The target is an Stn1 C-terminal domain-containing protein from Biomphalaria, possibly just one domain of it. Its site combines a largely hydrophobic helical face with an exposed strand edge, flanked by charged residues.

Target sequence: MCILMQKDASAKTDDLETAKRDALETLTSVLLHLESSNGCVLSRPGQIFEVIRPGCPLANKVMAIINEACAGGKNAERGCHRLQVEDTLRRSRDYSSVPACVVTYLLDCLETSSDLFMSEPQRYMALQT

Starting design, a 78-residue minibinder: MKKKEKALEILKEKLRYVFYKLGKEFGLTDEEVDEIIDETIDDLVDEKEIITVEEIVDEIFDEMIEFYEKKKEKKKKK

Predicted complex (target, then binder):
């Protein structure tokens, strides 16, 4: 490993680029691990991660799915099943590859924030639209 | 709530291993590196909807360079 700040300009440039590349790979690997193990981030193209929380883009999409499912028909009384949320996301352009643990983390966040409640095991309804 | 705090702790722990070694080359103590990582991660993850990996890395490097330059200024004054 090279000393980044103590070398002349050409050597410092090469060492800095190597250290930056190593840091980029490490941070990306850590965030992918958090996505798969915790679900608090969602990987996107271009080394970008969405932070999963109420009001984030995925949260808005999931809320729309649940509200639409519960607006009429069979789900109005029982709530929207999580598998329907996942199936609808899989058919979308932007969220077709969302891992299940991310959906779990998001639904927990939305329930904690009182945007949703679990009406039956794995079924959700919006508290206020 | 506790899931988010645990995830942030894991992220910070992994980044410490990368940046402790690099920080020593910048003349930083492990505690100085901890401060940079804690502030950068808390600010970006908690307040941003989108994490761009390159932006986070650049911010950490910029902070490390800033600490290094402060130390050089103190050496010159002695």
């Amino acid at each position: 490993m090279c000393i980044l700040m103590q070398k002349d300009a050409s050597a410092k440039t090469d060492d800095l680029e190597t250290a930056k590349r190593d840091a980029l790979e490490t941070l990306t690997s850590v965030l992918l691990h958090l996505e798969s193990s915790n679900g608090c981030v969602l990987s996107r193209p271009g080394q970008i991660f969405e932070v999963i929380r109420p009001g984030c883009p995925l949260a808005n999409k999931v809320m729309a799915i649940i509200n639409e499912a519960c607006a009429g028909g069979k789900n109005a009384e029982r709530g929207c099943h999580r598998l329907q949320v996942e199936d609808t996301l899989r058919r979308s352009r932007d969220y077709s590859s969302v891992p299940a643990c991310v959906v779990t983390y998001l639904l927990d966040c939305l329930e904690t924030s009182s945007d949703l409640f679990m009406s039956e095991p794995q079924r959700y309804m919006a508290l206020q639209t | 709530m506790k899931k988010k705090e645990k995830a942030l702790e894991i992220l910070k722990e992994k980044l410490r291993y990368v940046f402790y070694k690099l920080g020593k080359e910048f003349g930083l103590t492990d505690e100085e590196v901890d401060e940079i990582i804690d502030e950068t991660i808390d600010d970006l993850v908690d307040e941003k909807e989108i994490i761009t990996v390159e932006e986070i890395v650049d911010e950490i490097f910029d902070e490390m360079i800033e600490f290094y330059e402060k130390k050089k200024e103190k050496k010159k004054k002695k």

Binder helices 1 and 3 lie against the helical face, while a short binder strand pairs with target Phe49. All structures and binding effects here are computational predictions, not measurements. Each trial edits the baseline, the best design so far.

## Trial 1: D46Y

The expectation is that D46Y leaves binding unchanged. In binder helix 2, aspartate and tyrosine both only graze target Arg53, so the lost charge apparently contributes little. The starting design remains the baseline.

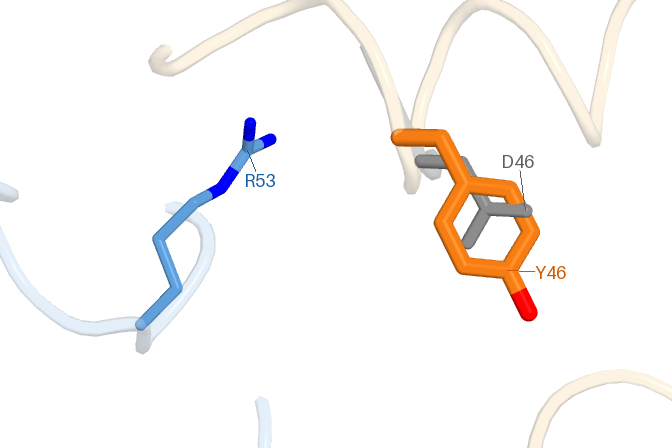
D46Y beside target Arg53, with the old side chain gray, the new one orange and target residues blue. These views use one predicted model apiece and draw its polar contacts as dashes; some don't hold up in repeat predictions, and the text doesn't count them.

## Trial 2: K14W + V45E

The K14W + V45E mutant should bind less avidly than the baseline. In helix 1, tryptophan rests on target Val30, as lysine did. In helix 2, position 45 loses its backbone hydrogen bond to target Arg53, and binder Glu54 also loses its salt bridge to target Lys20. Either edit could be responsible, and neither is kept.

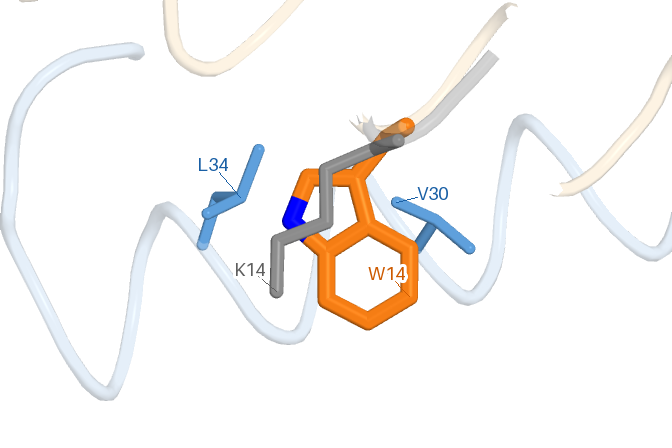
K14W near target Val30 and Leu34, with the old binder overlaid on the new pose.

## Trial 3: D46E

D46E renders the binder neither more nor less potent at binding, as modelled. The longer acid still only brushes target Arg53, forming no steady salt bridge. Binder Asp46 stays.

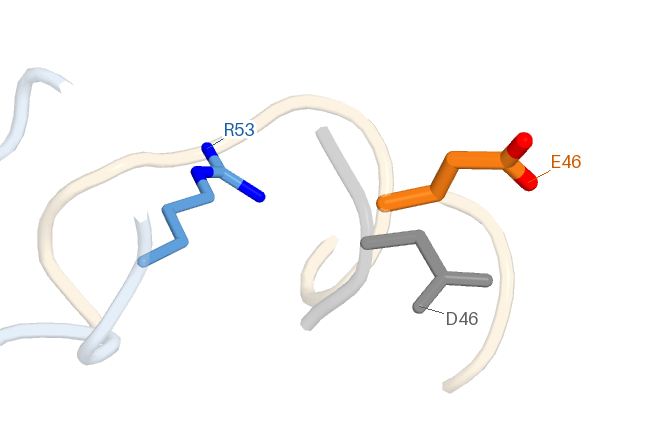
D46E beside target Arg53.

## Trial 4: V18M

Against the baseline, V18M likely ties on binding. Methionine in helix 1 covers target Ala23 and Thr26, just as valine does, suggesting that the spot accepts a longer hydrophobic side chain without rewarding it. Valine stays.

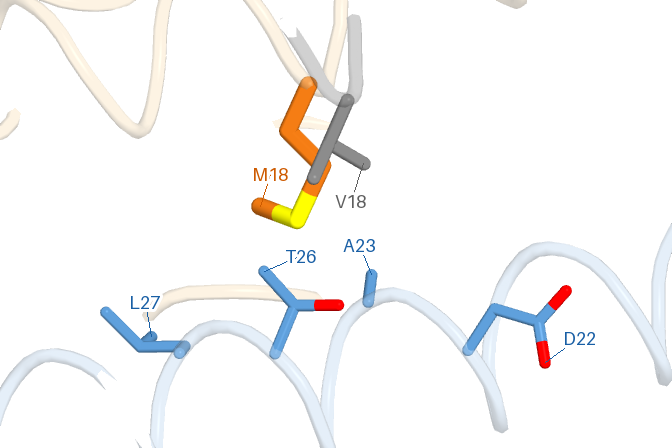
V18M among target Asp22, Ala23, Thr26 and Leu27.

## Trial 5: E25I

With E25I, predicted affinity is maintained. Binder Glu25, in helix 1, has no steady target contact, and isoleucine merely skims target Asp15. Swapping the acid for a hydrophobe seems to offer little, and the baseline stands.

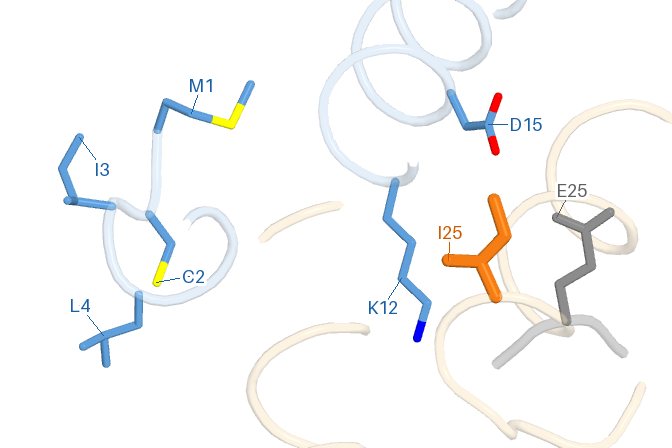
E25I near target Leu4, Lys12 and Asp15.

## Trial 6: E47D

The expectation is that E47D leaves binding unchanged. Both acids sit in helix 2 at the fringe of target Arg53, so shortening the side chain probably has little to disturb. The edit is dropped.

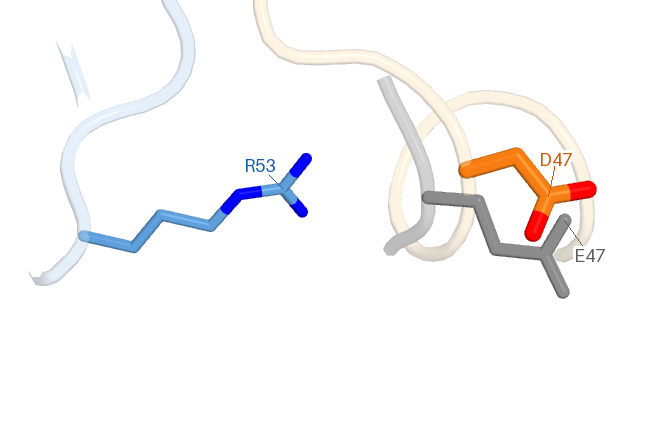
E47D beside target Arg53.

## Trial 7: I51F + E54F

The I51F + E54F mutant should bind about as well as the baseline. On the binder strand, Phe51 preserves isoleucine's packing against target Leu31, Phe49 and Val51, along with the backbone pairing. In helix 3, Phe54 still meets target Leu24 but trades the salt bridge to target Lys20 for contact with target Gln47. Binder Val53 loses its backbone bond to that glutamine. Gains and losses may cancel, and neither edit is kept.

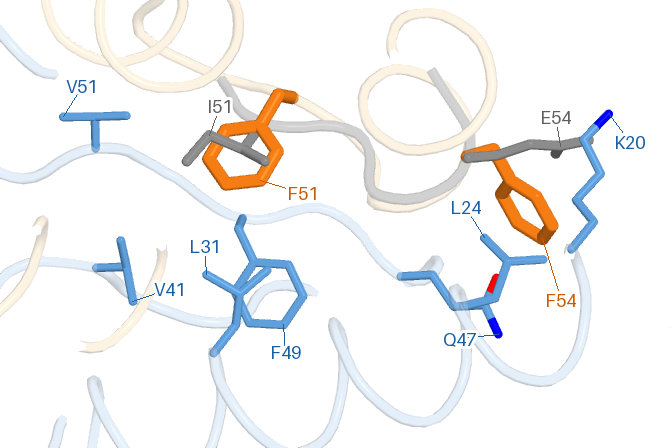
I51F + E54F among target Lys20, Leu24, Leu31, Gln47, Phe49 and Val51.

## Trial 8: K21R

K21R is predicted to make the binder neither more nor less potent. This helix 1 position keeps its positive charge and has no lasting target contact either way. Lysine stays.

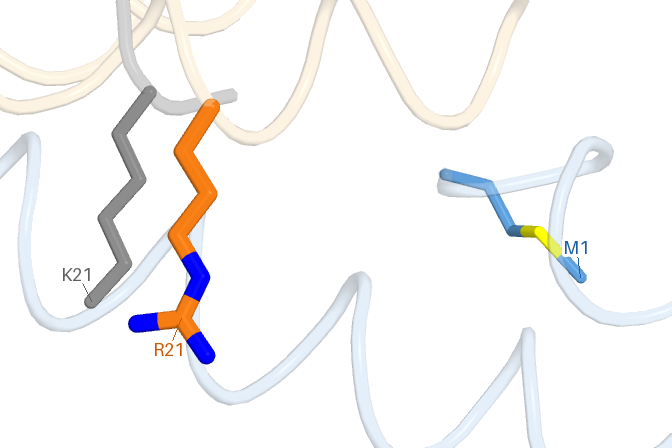
K21R with target Met1.

## Trial 9: V53I + D58L

Against the baseline, V53I + D58L likely loses on binding by a wide margin. The complex can no longer be modelled reliably, so the new contacts are unknown. In the baseline's helix 3, Val53 nestles among target Leu24, Leu27, Gln47 and Phe49, while Asp58 forms a salt bridge with target Lys20. Crowding the pocket, removing the charge or both could explain the loss. Both edits are discarded.

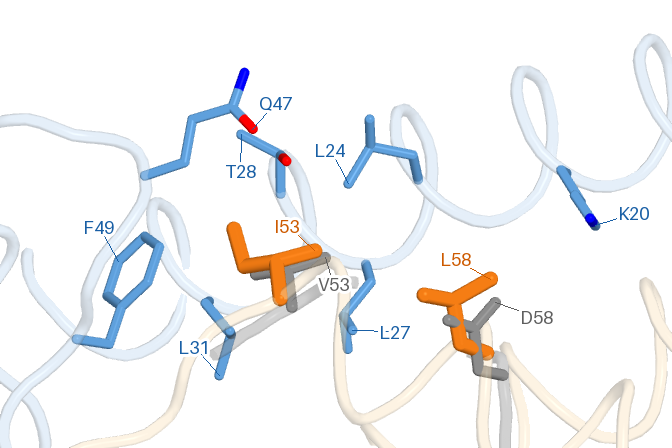
V53I + D58L with target Lys20, Leu24, Leu27, Gln47 and Phe49.

## Trial 10: E25K

With E25K, predicted affinity is greatly improved. Lysine lies against target Ala19, where glutamate had no steady partner. At the other end of helix 1, binder Lys4 gains contact with target Tyr105 and Cys109. Since isoleucine at position 25 made no difference, removing the acid seems insufficient; lysine's reach and its positive charge near target Asp15 may matter. This design becomes the baseline.

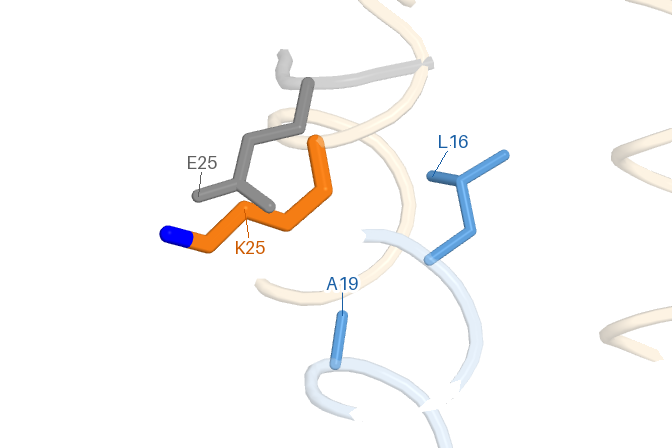
E25K near target Leu16 and Ala19, with the old binder overlaid on the new pose.

## Trial 11: V57I

The expectation is that V57I weakens binding. In helix 3, isoleucine adds target Leu27 to valine's contacts with target Ala23 and Leu24. However, the pose shifts and binder Lys4 leaves target Tyr105 and Cys109. The extra bulk may disturb how this baseline sits, and valine stays.

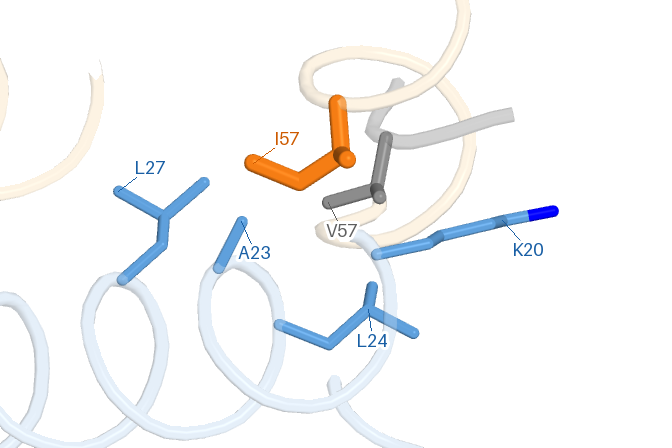
V57I among target Lys20, Ala23, Leu24 and Leu27.

## Trial 12: F26L

The F26L mutant should bind far less avidly than the baseline. Binder Phe26, in helix 1, rests on target Leu16, whereas the smaller leucine finds no steady contact. The binder shifts, and its Lys4 again leaves target Tyr105 and Cys109. The ring plausibly helps hold this pose and is retained.

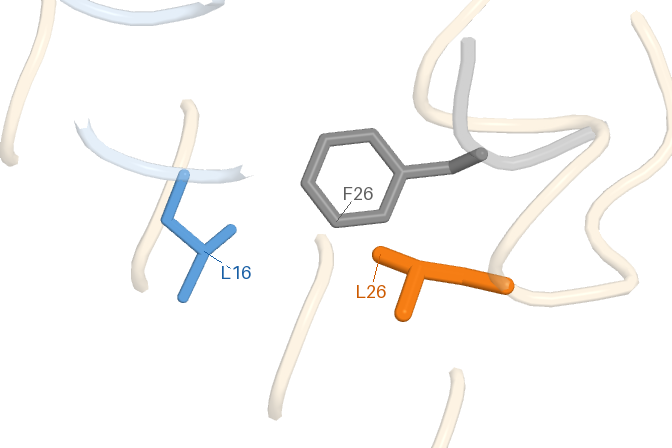
F26L beside target Leu16.

## Trial 13: I51T + F61I

I51T + F61I renders the binder much less potent at binding, as modelled. Thr51 keeps the strand's backbone bond to target Phe49 but gives up packing on target Leu31 and Val51. In helix 3, Ile61 still meets target Lys20 but loses phenylalanine's contact with target Leu16. Reduced hydrophobic coverage is a likely cause, though the edits cannot be judged separately. Neither is kept.

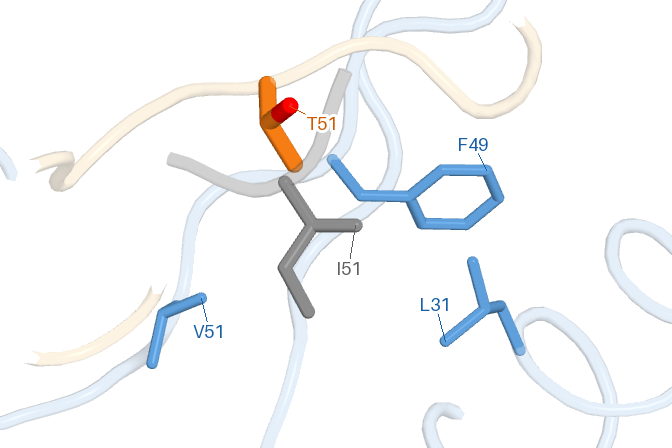
I51T near target Leu31, Phe49 and Val51.

## Trial 14: K4L + F26L

Against the baseline, K4L + F26L likely ties on binding. Binder Leu26 again misses target Leu16, only grazing target Lys12. In a shifted pose, position 4 of helix 1 exchanges target Tyr105 and Cys109 for target Cys40 and Val51. Given the large loss with F26L alone, this new hydrophobic contact may compensate for the missing ring. The baseline stands.

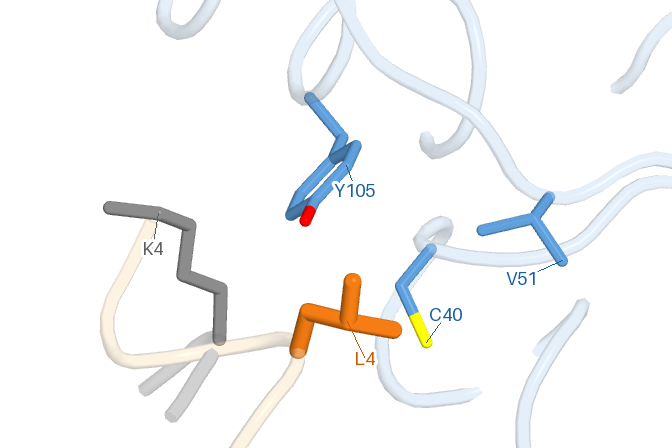
K4L near target Cys40, Val51 and Tyr105, with the old binder overlaid on the new pose.

## Trial 15: L8R + T52D

With L8R + T52D, predicted affinity is improved. In helix 1, Arg8 gives up leucine's faint contacts with target Cys40 and Tyr105. On the strand, Asp52 settles against target Ile48, which threonine only brushed. The pose shifts, with binder Met1 replacing Lys4 on target Tyr105 and Cys109. The contacts do not reveal which edit helps, and both enter the baseline.

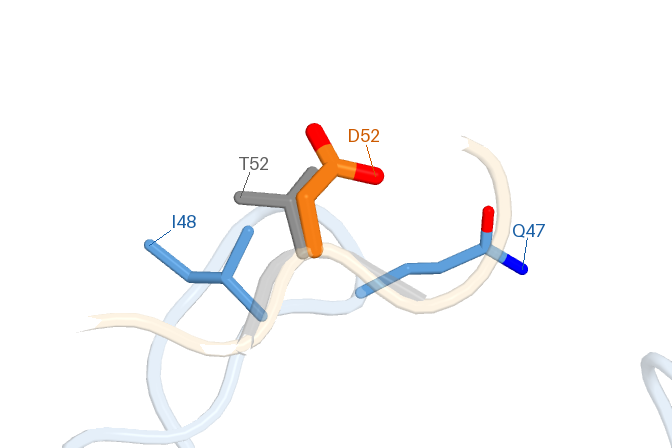
T52D beside target Gln47 and Ile48.

## Trial 16: R16F + I50S

The expectation is that R16F + I50S weakens binding. Position 16, in helix 1, has no steady target contact before or after. On the strand, small polar Ser50 loses isoleucine's packing against target Ile48 and Glu50. That is the more visible explanation, although an indirect effect of R16F remains possible. Both are dropped.

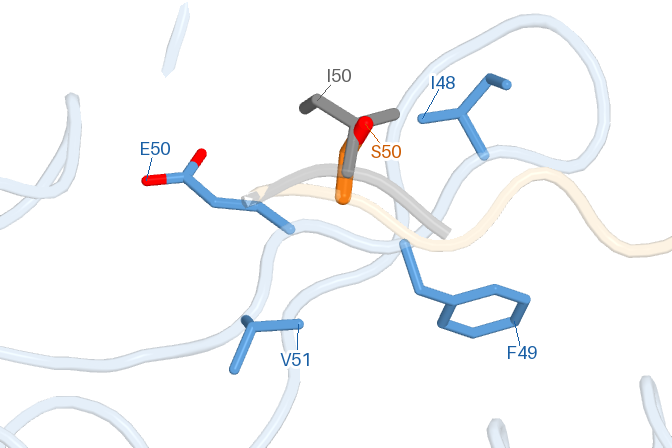
I50S along target Ile48, Phe49, Glu50 and Val51.

## Trial 17: K3R + V57I

The K3R + V57I mutant should bind about as well as the baseline. In helix 1, Arg3 keeps the backbone hydrogen bond to target Asn38 and the contact with target Tyr105, but no longer packs against the asparagine. Binder Ile57 again reaches target Leu27. Its earlier predicted cost is not apparent, perhaps because of K3R or the changed baseline. Neither edit is kept.

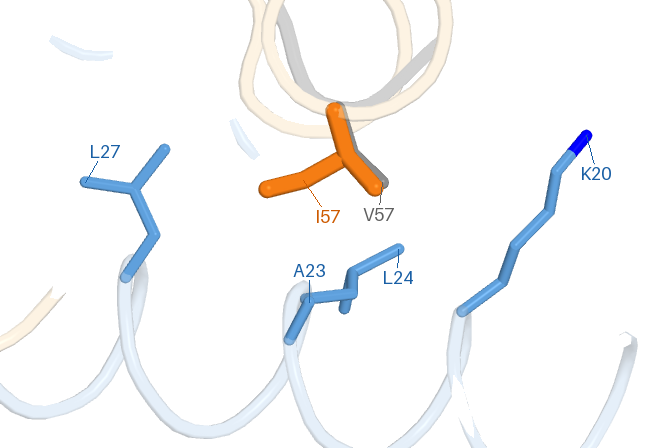
V57I among target Lys20, Ala23, Leu24 and Leu27.

## Final design and target preferences

The best design carries L8R + E25K + T52D and is predicted to bind far better than the start, with a confidently modelled interface.

Final sequence: MKKKEKAREILKEKLRYVFYKLGKKFGLTDEEVDEIIDETIDDLVDEKEIIDVEEIVDEIFDEMIEFYEKKKEKKKKK

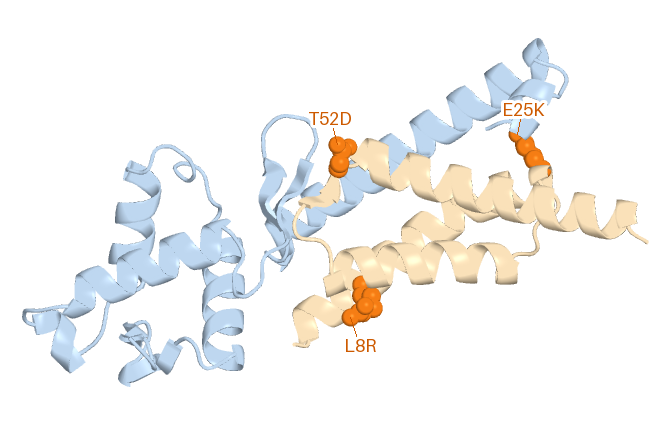
The final complex, with the target pale blue, the binder pale orange and side chains that differ from the start as orange spheres.

The predictions favor hydrophobic coverage of the target's helical face, supplied by binder Leu11, Leu15, Val18, Phe19 and Leu22 in helix 1 and Val53, Ile56, Val57 and Phe61 in helix 3. They also favor an aromatic ring at binder position 26, over target Leu16, and bulky hydrophobes at 50 and 51, where the binder strand pairs with the target's.

Among charges, the clearest preference is lysine at binder position 25, which forms a salt bridge with target Asp15 in the final design. Binder Glu54 and Asp58 complement target Lys20, though Glu54 appears replaceable. Binder Arg8 and Asp52 are favored as a pair. Swaps at binder positions 21, 46 and 47 make little predicted difference.

The predictions discourage shrinking binder Phe26 without compensation and, less certainly, enlarging Val57. They also caution against small polar residues at binder positions 50 and 51, and against V53I + D58L and K14W + V45E, although all that evidence comes from paired edits.